Engineer: The target is plasmid stabilization system protein ParE from Alphaproteobacteria: MRVAFSTEARRDLRYIAVFISADSLGAAFKLVGELETACLGLADHPQRYELVPGFEHLAYRRRPLGNYAIIYAVSDTILIVRVLHSAMDLSTALGD

The starting antibody Fv, numbered sequentially along each chain, is: VH: QVQLVQSGAEVKKPGASVKVSCKAFGYTFTDYGIHWVRQAPGQGLEWVGWIVPLLDFANYAQKFQGRVTMTRDTSISTAYMELSRLRSDDTAVYYCARGSDSPTYLSIWGQGTMVTVSS VL: DIQMTQSPSSVSASVGDRVTIACRASESIGNQLNWYQQRPGKAPQLLIYAASNLESGVPSRFSGSGSGTDFTLTINSLQPEDFATYYCQQRYHGPATFGGGTKLEIK

A model of the two together, with the target as the first chain:
Amino acid sequence: MRVAFSTEARRDLRYIAVFISADSLGAAFKLVGELETACLGLADHPQRYELVPGFEHLAYRRRPLGNYAIIYAVSDTILIVRVLHSAMDLSTALGD
Amino acid sequence: QVQLVQSGAEVKKPGASVKVSCKAFGYTFTDYGIHWVRQAPGQGLEWVGWIVPLLDFANYAQKFQGRVTMTRDTSISTAYMELSRLRSDDTAVYYCARGSDSPTYLSIWGQGTMVTVSS
Amino acid sequence: DIQMTQSPSSVSASVGDRVTIACRASESIGNQLNWYQQRPGKAPQLLIYAASNLESGVPSRFSGSGSGTDFTLTINSLQPEDFATYYCQQRYHGPATFGGGTKLEIK
Repeated sequence: MRVAFSTEARRDLRYIAVFISADSLGAAFKLVGELETACLGLADHPQRYELVPGFEHLAYRRRPLGNYAIIYAVSDTILIVRVLHSAMDLSTALGD
Repeated sequence: QVQLVQSGAEVKKPGASVKVSCKAFGYTFTDYGIHWVRQAPGQGLEWVGWIVPLLDFANYAQKFQGRVTMTRDTSISTAYMELSRLRSDDTAVYYCARGSDSPTYLSIWGQGTMVTVSS
Repeated sequence: DIQMTQSPSSVSASVGDRVTIACRASESIGNQLNWYQQRPGKAPQLLIYAASNLESGVPSRFSGSGSGTDFTLTINSLQPEDFATYYCQQRYHGPATFGGGTKLEIK
């Protein structure tokens, strides 16, 4: 099953890379690499993570990784919708 | 011996510019970001911006947009902050500080550079 | 920008006292809050990162708690070296915003 990234998810990853790089390039490289690996790993058993409450009609699921959450949807392909900080209010971040 | 050493105190007139240097020792300069934080006499800490030395990429607090430029010279492991069109309320101690691997905090601070702006 | 509000702005206390300092964020920052100590004439030093984790070498009389918008730094049994100014800082999003500081003075 193929994994694709939305424009927003690619922008989220770039923002995370720059934001963490202001502290440590090594930490940024490690974190972005882990997030990308986790996104691509959703090709295996993609329905193993819970649906996002309040967004079931979009079939959004949430995979946590460290302080971040991967928001994705499963259809003929796996779409990475967003990559957000886990402290973020999902209804605000996804409702817009 | 990880440390940041800053240039000496500066006295400037309103309208001038100042350039403060911050030299890194004891670590690979391009592995970490450098933040600039200022403190007016008797006041709190105010974040000015950061630079990512490897990428030569900087981001500034909105208050300083258009007046601050952050640069670096990787060959001498040195970051710079230049503040232009100085006014009396820019009088402060200016610190450089290095980021950390994880979590994201300012682990190493320079000794500070006093910049005095007086007519 | 995320605004950080510290209270009180100053506190007067004696050696051996327990002191609590509050920091509030204008929006949820999870646990992405740091505490710094600044002695007069010195650069700030990290005390606590990610709300509750003590930096190496920081005495156990310091503790941090909270998540979301409300955070607390507690100093148990004050020592003479603890009279300083304390700053919270968020590193969740955007500018690395500091609180206004809390000056801890000897009574």

Analyst: All structures and outcomes here are computed predictions, with no experimental confirmation.

Engineer: Consider VH D101G. Does it raise, lower or preserve predicted binding?

Analyst: It lowers it, so the start remains the running best. Glycine removes a negative charge from CDR-H3 and allows more backbone freedom, but neither design is placed reliably on ParE, so contacts cannot explain the drop.

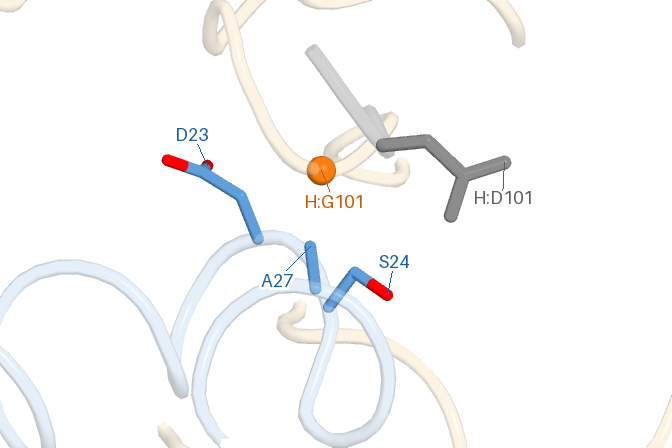
VH D101G is shown near ParE Asp23, Ser24 and Ala27, with the old side chain gray, the new one orange and target residues blue. In every panel, a dashed line is a polar contact in that particular model; a bond that most other predictions lack is treated as absent in the text.

Engineer: Is VL R91N a predicted improvement over the running best?

Analyst: No, it's a step backward. A long, positive side chain in CDR-L3 becomes short and neutral. With both poses uncertain, the cause stays open.

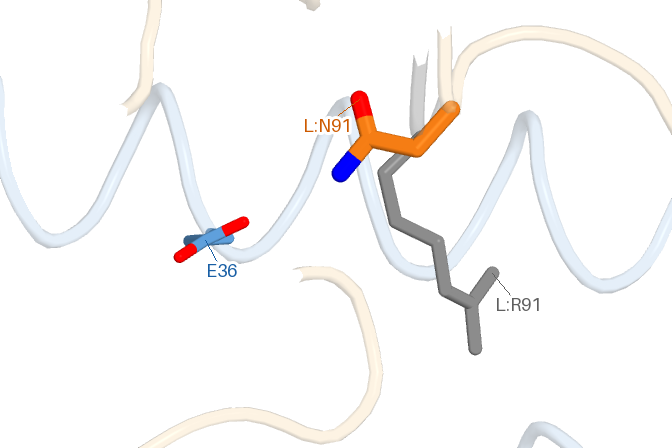
VL R91N is shown in an overlay with ParE Glu36.

Engineer: Is the VH W50L/VL Q32L mutant expected to bind more tightly than the running best?

Analyst: No, less tightly. Leucines replace an aromatic residue in CDR-H2 and a polar one in CDR-L1. There is no dependable pose to interpret, and neither mutation can be blamed alone.

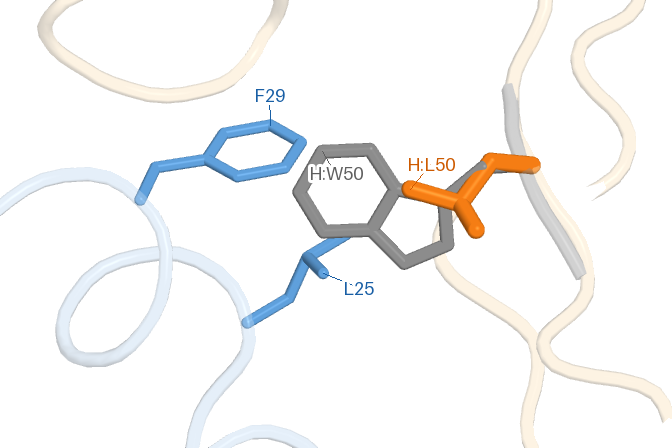
VH W50L is shown in an overlay with ParE Leu25 and Phe29.

Engineer: In which direction does VH G99I push predicted binding?

Analyst: Downward. A branched side chain in place of glycine may restrict CDR-H3, though the placement on ParE is too uncertain to say.

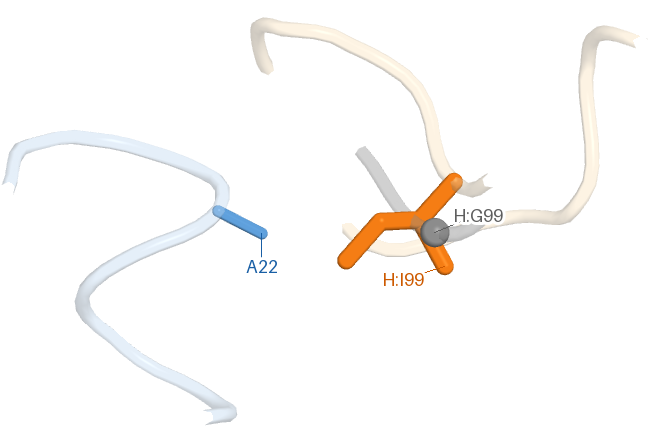
VH G99I is shown in an overlay with ParE Ala22.

Engineer: Consider VH W50M. What happens to predicted binding?

Analyst: It is roughly preserved, and the start is kept. Methionine leaves this CDR-H2 position hydrophobic, but neither design docks convincingly, so the tie says little about the ring's value.

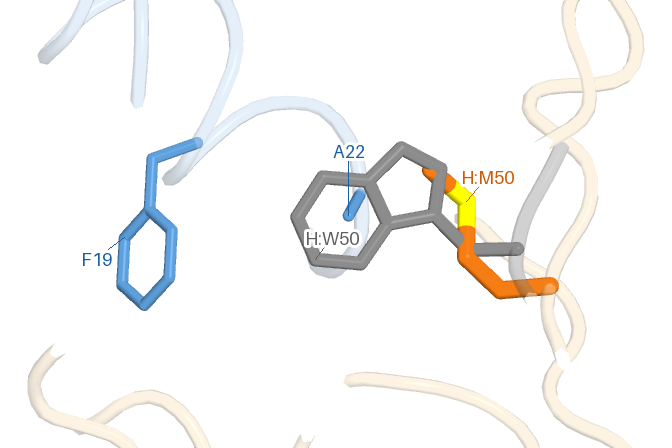
VH W50M is shown with ParE Phe19 and Ala22.

Engineer: Is VH T104R/VL H93F an improvement over the running best?

Analyst: Yes, a predicted improvement, and both mutations are carried forward. A credible pose now appears. In CDR-H3, VH Arg104 forms a salt bridge with ParE Asp23, hydrogen bonds to the backbone of ParE Phe19, and lies against those two residues and Ile20. In CDR-L3, VL Phe93 rests against ParE His85, Ala87 and Met88. Arginine plausibly suits the acidic spot on the helix, and phenylalanine the partly nonpolar second patch, but their contributions cannot be separated.

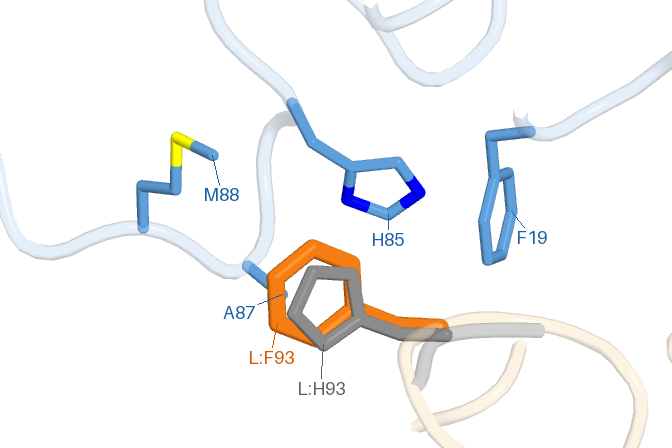
VL H93F is shown in an overlay with ParE Phe19, His85, Ala87 and Met88.

Engineer: Does the VH G33K/I34F mutant bind more tightly in the predictions?

Analyst: No, far less tightly. In CDR-H1, VH Gly33 makes a backbone-to-backbone hydrogen bond with ParE Asp23, while VH Ile34 only grazes ParE Ala22. The mutant has no reliable pose. Lysine may crowd that close backbone approach, or phenylalanine may disturb the loop's support.

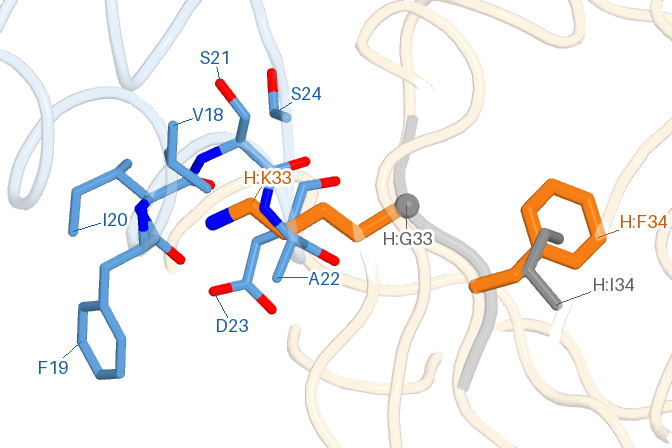
VH G33K/I34F is shown in an overlay with ParE Val18 through Ser24.

Engineer: Which way does VH Y32S move predicted binding?

Analyst: Sharply downward. VH Tyr32 in CDR-H1 sits against ParE Ser24, and with serine the pose becomes uncertain. The small side chain probably cannot replace the ring's packing surface.

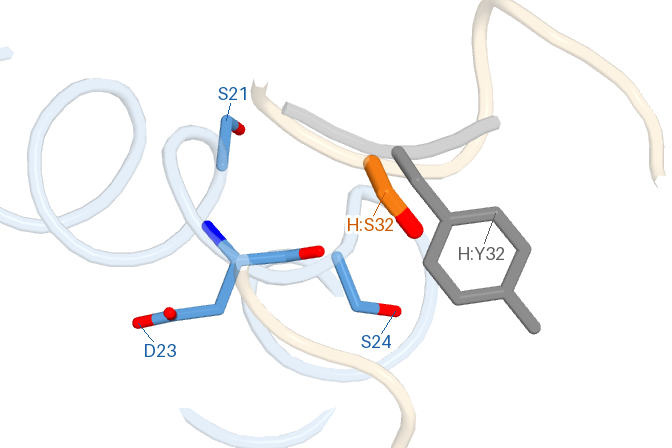
VH Y32S is shown in an overlay with ParE Ser21, Asp23 and Ser24.

Engineer: Consider VH V52L/R104P. Does it raise, lower or preserve predicted binding?

Analyst: It lowers it. VH Val52 in CDR-H2 touches ParE Ser21, and VH Arg104 engages ParE Phe19, Ile20 and Asp23, whereas the mutant lacks a trustworthy pose. Proline cannot form the salt bridge and constrains the backbone, a likely cost, although the larger leucine may contribute.

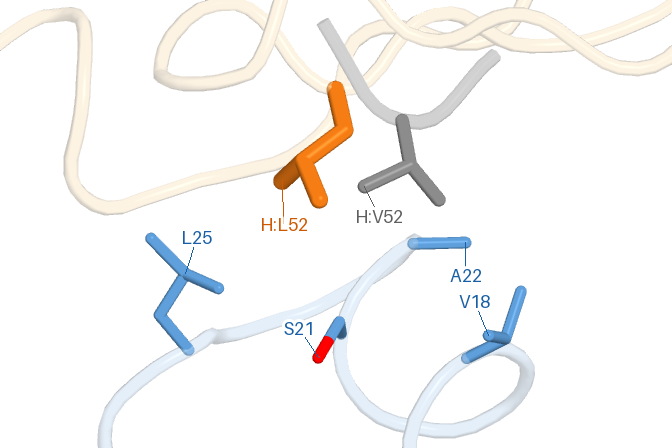
VH V52L is shown with ParE Val18, Ser21, Ala22 and Leu25.

Engineer: Is VH S100Y predicted to improve on the running best?

Analyst: No, it's a large step backward. The backbone of VH Ser100 in CDR-H3 hydrogen bonds to that of ParE Asp23. With tyrosine, the placement is no longer dependable, perhaps because so close an approach leaves little room for a ring.

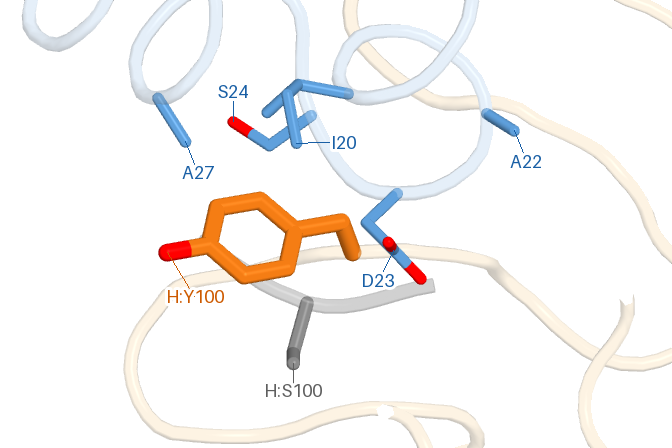
VH S100Y is shown in an overlay with ParE Ile20, Ala22, Asp23, Ser24 and Ala27.

Engineer: Is the VL G30R mutant expected to bind more tightly than the running best?

Analyst: Yes, more tightly, and it becomes the running best. VL Gly30 in CDR-L1 has no consistent contact with ParE. Arginine reaches a target loop, hydrogen bonding to Asn67 and the backbone of Gly66, and VH Val52 gains contact with ParE Ala22. A long hydrogen bond donor seems to span a gap that glycine cannot.

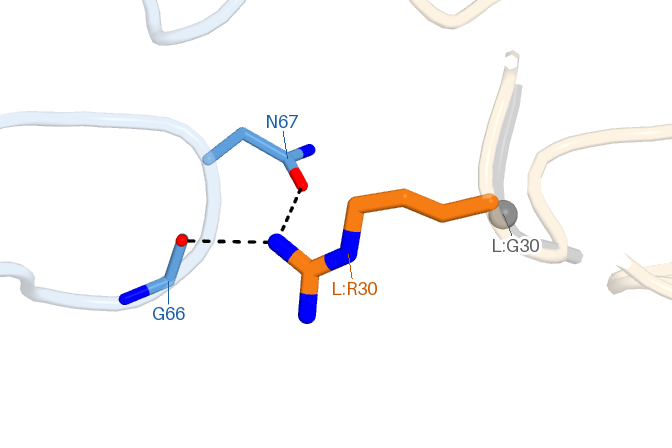
VL G30R is shown with ParE Gly66 and Asn67.

Engineer: In which direction does VL Y92K push predicted binding?

Analyst: Steeply downward. VL Tyr92 in CDR-L3 lies against ParE Asn67 and His85, and its backbone hydrogen bonds to that histidine. Lysine leaves the pose in doubt, suggesting that a flexible, charged chain is a poor substitute for a flat ring here.

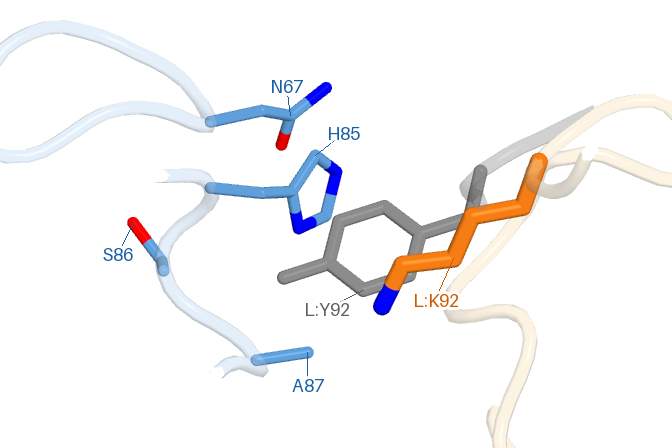
VL Y92K is shown with ParE Asn67, His85, Ser86 and Ala87.

Engineer: Consider VH Y105A. What does it do to predicted binding?

Analyst: It raises it greatly, and the mutation is carried forward. Neither residue at this CDR-H3 position touches ParE consistently, so direct contacts don't explain it. Elsewhere, VH Trp50 gains packing against ParE Val18, the VH Arg104 backbone gains a hydrogen bond to ParE Asp23, and VL Arg91 gains one to the ParE Phe19 backbone. VL Tyr92 loses contact with ParE Ala87. Removing the bulky ring may let the surrounding loops settle against the helix.

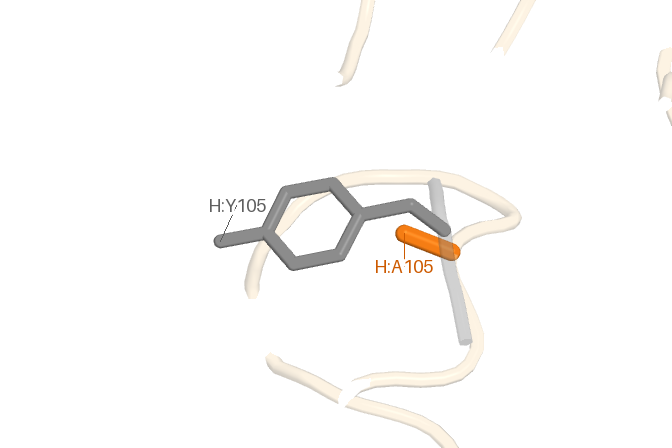
VH Y105A is shown with no ParE residue near enough to draw.

Engineer: Is VL Y92F a predicted improvement over the running best?

Analyst: No, it's on par, and tyrosine stays. Phenylalanine keeps the packing with ParE Asn67 and His85 and the backbone hydrogen bond to the latter. Together with the lysine mutant, this suggests that the ring matters and the hydroxyl is dispensable.

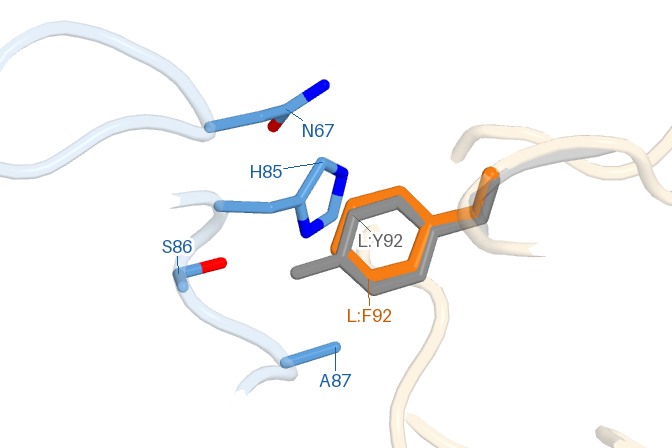
VL Y92F is shown with ParE Asn67, His85, Ser86 and Ala87.

Engineer: Does VH G99I, made on the present running best, tighten predicted binding?

Analyst: No, it loosens it greatly. VH Gly99 only brushes ParE Ala22 and Asp23. Isoleucine presses against that aspartate, but the pose shifts. VH Ser100 and Arg104 lose their backbone hydrogen bonds to ParE Asp23, and VH Asp101 loses its hydrogen bond to ParE Ser24. The added bulk appears to displace CDR-H3, consistent with this mutation's setback in the starting design.

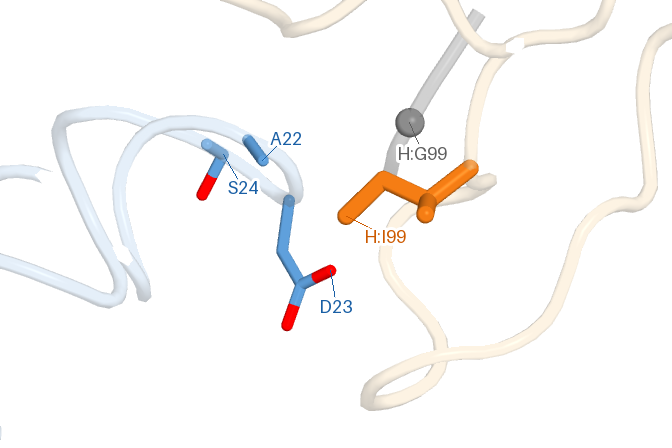
VH G99I is shown with ParE Ala22, Asp23 and Ser24.

Engineer: Which design ranks best overall?

Analyst: The one carrying VH T104R/Y105A and VL G30R/H93F, which has a confidently modelled interface and is predicted to bind far better than the start: VH: QVQLVQSGAEVKKPGASVKVSCKAFGYTFTDYGIHWVRQAPGQGLEWVGWIVPLLDFANYAQKFQGRVTMTRDTSISTAYMELSRLRSDDTAVYYCARGSDSPRALSIWGQGTMVTVSS VL: DIQMTQSPSSVSASVGDRVTIACRASESIRNQLNWYQQRPGKAPQLLIYAASNLESGVPSRFSGSGSGTDFTLTINSLQPEDFATYYCQQRYFGPATFGGGTKLEIK

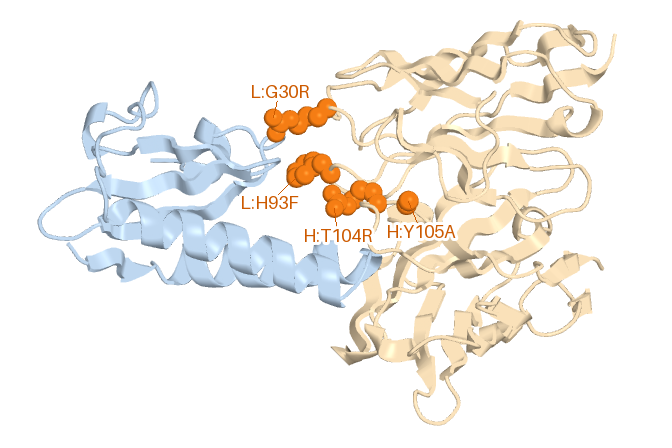
The final complex is shown with ParE pale blue, the Fv pale orange and side chains that differ from the start as orange spheres.

Engineer: What does ParE want from a binder?

Analyst: The predictions favor a close fit around ParE Asp23, with backbone hydrogen bonds from VH Gly33 and Ser100 and salt bridges from VH Arg104 and VL Arg91. Beside these, VH Tyr32 and Asp101 meet ParE Ser24, while VH Trp50 and Phe57 cover ParE Val18. Around ParE His85, they favor aromatic rings at VL 92 and probably VL 93, with arginine at VL 30 reaching the ParE Gly66 backbone.

They also favor small residues at VH 99, 100 and 105, and possibly VH 33. They disfavor adding bulk there or giving up the rings at VH 32 and VL 92.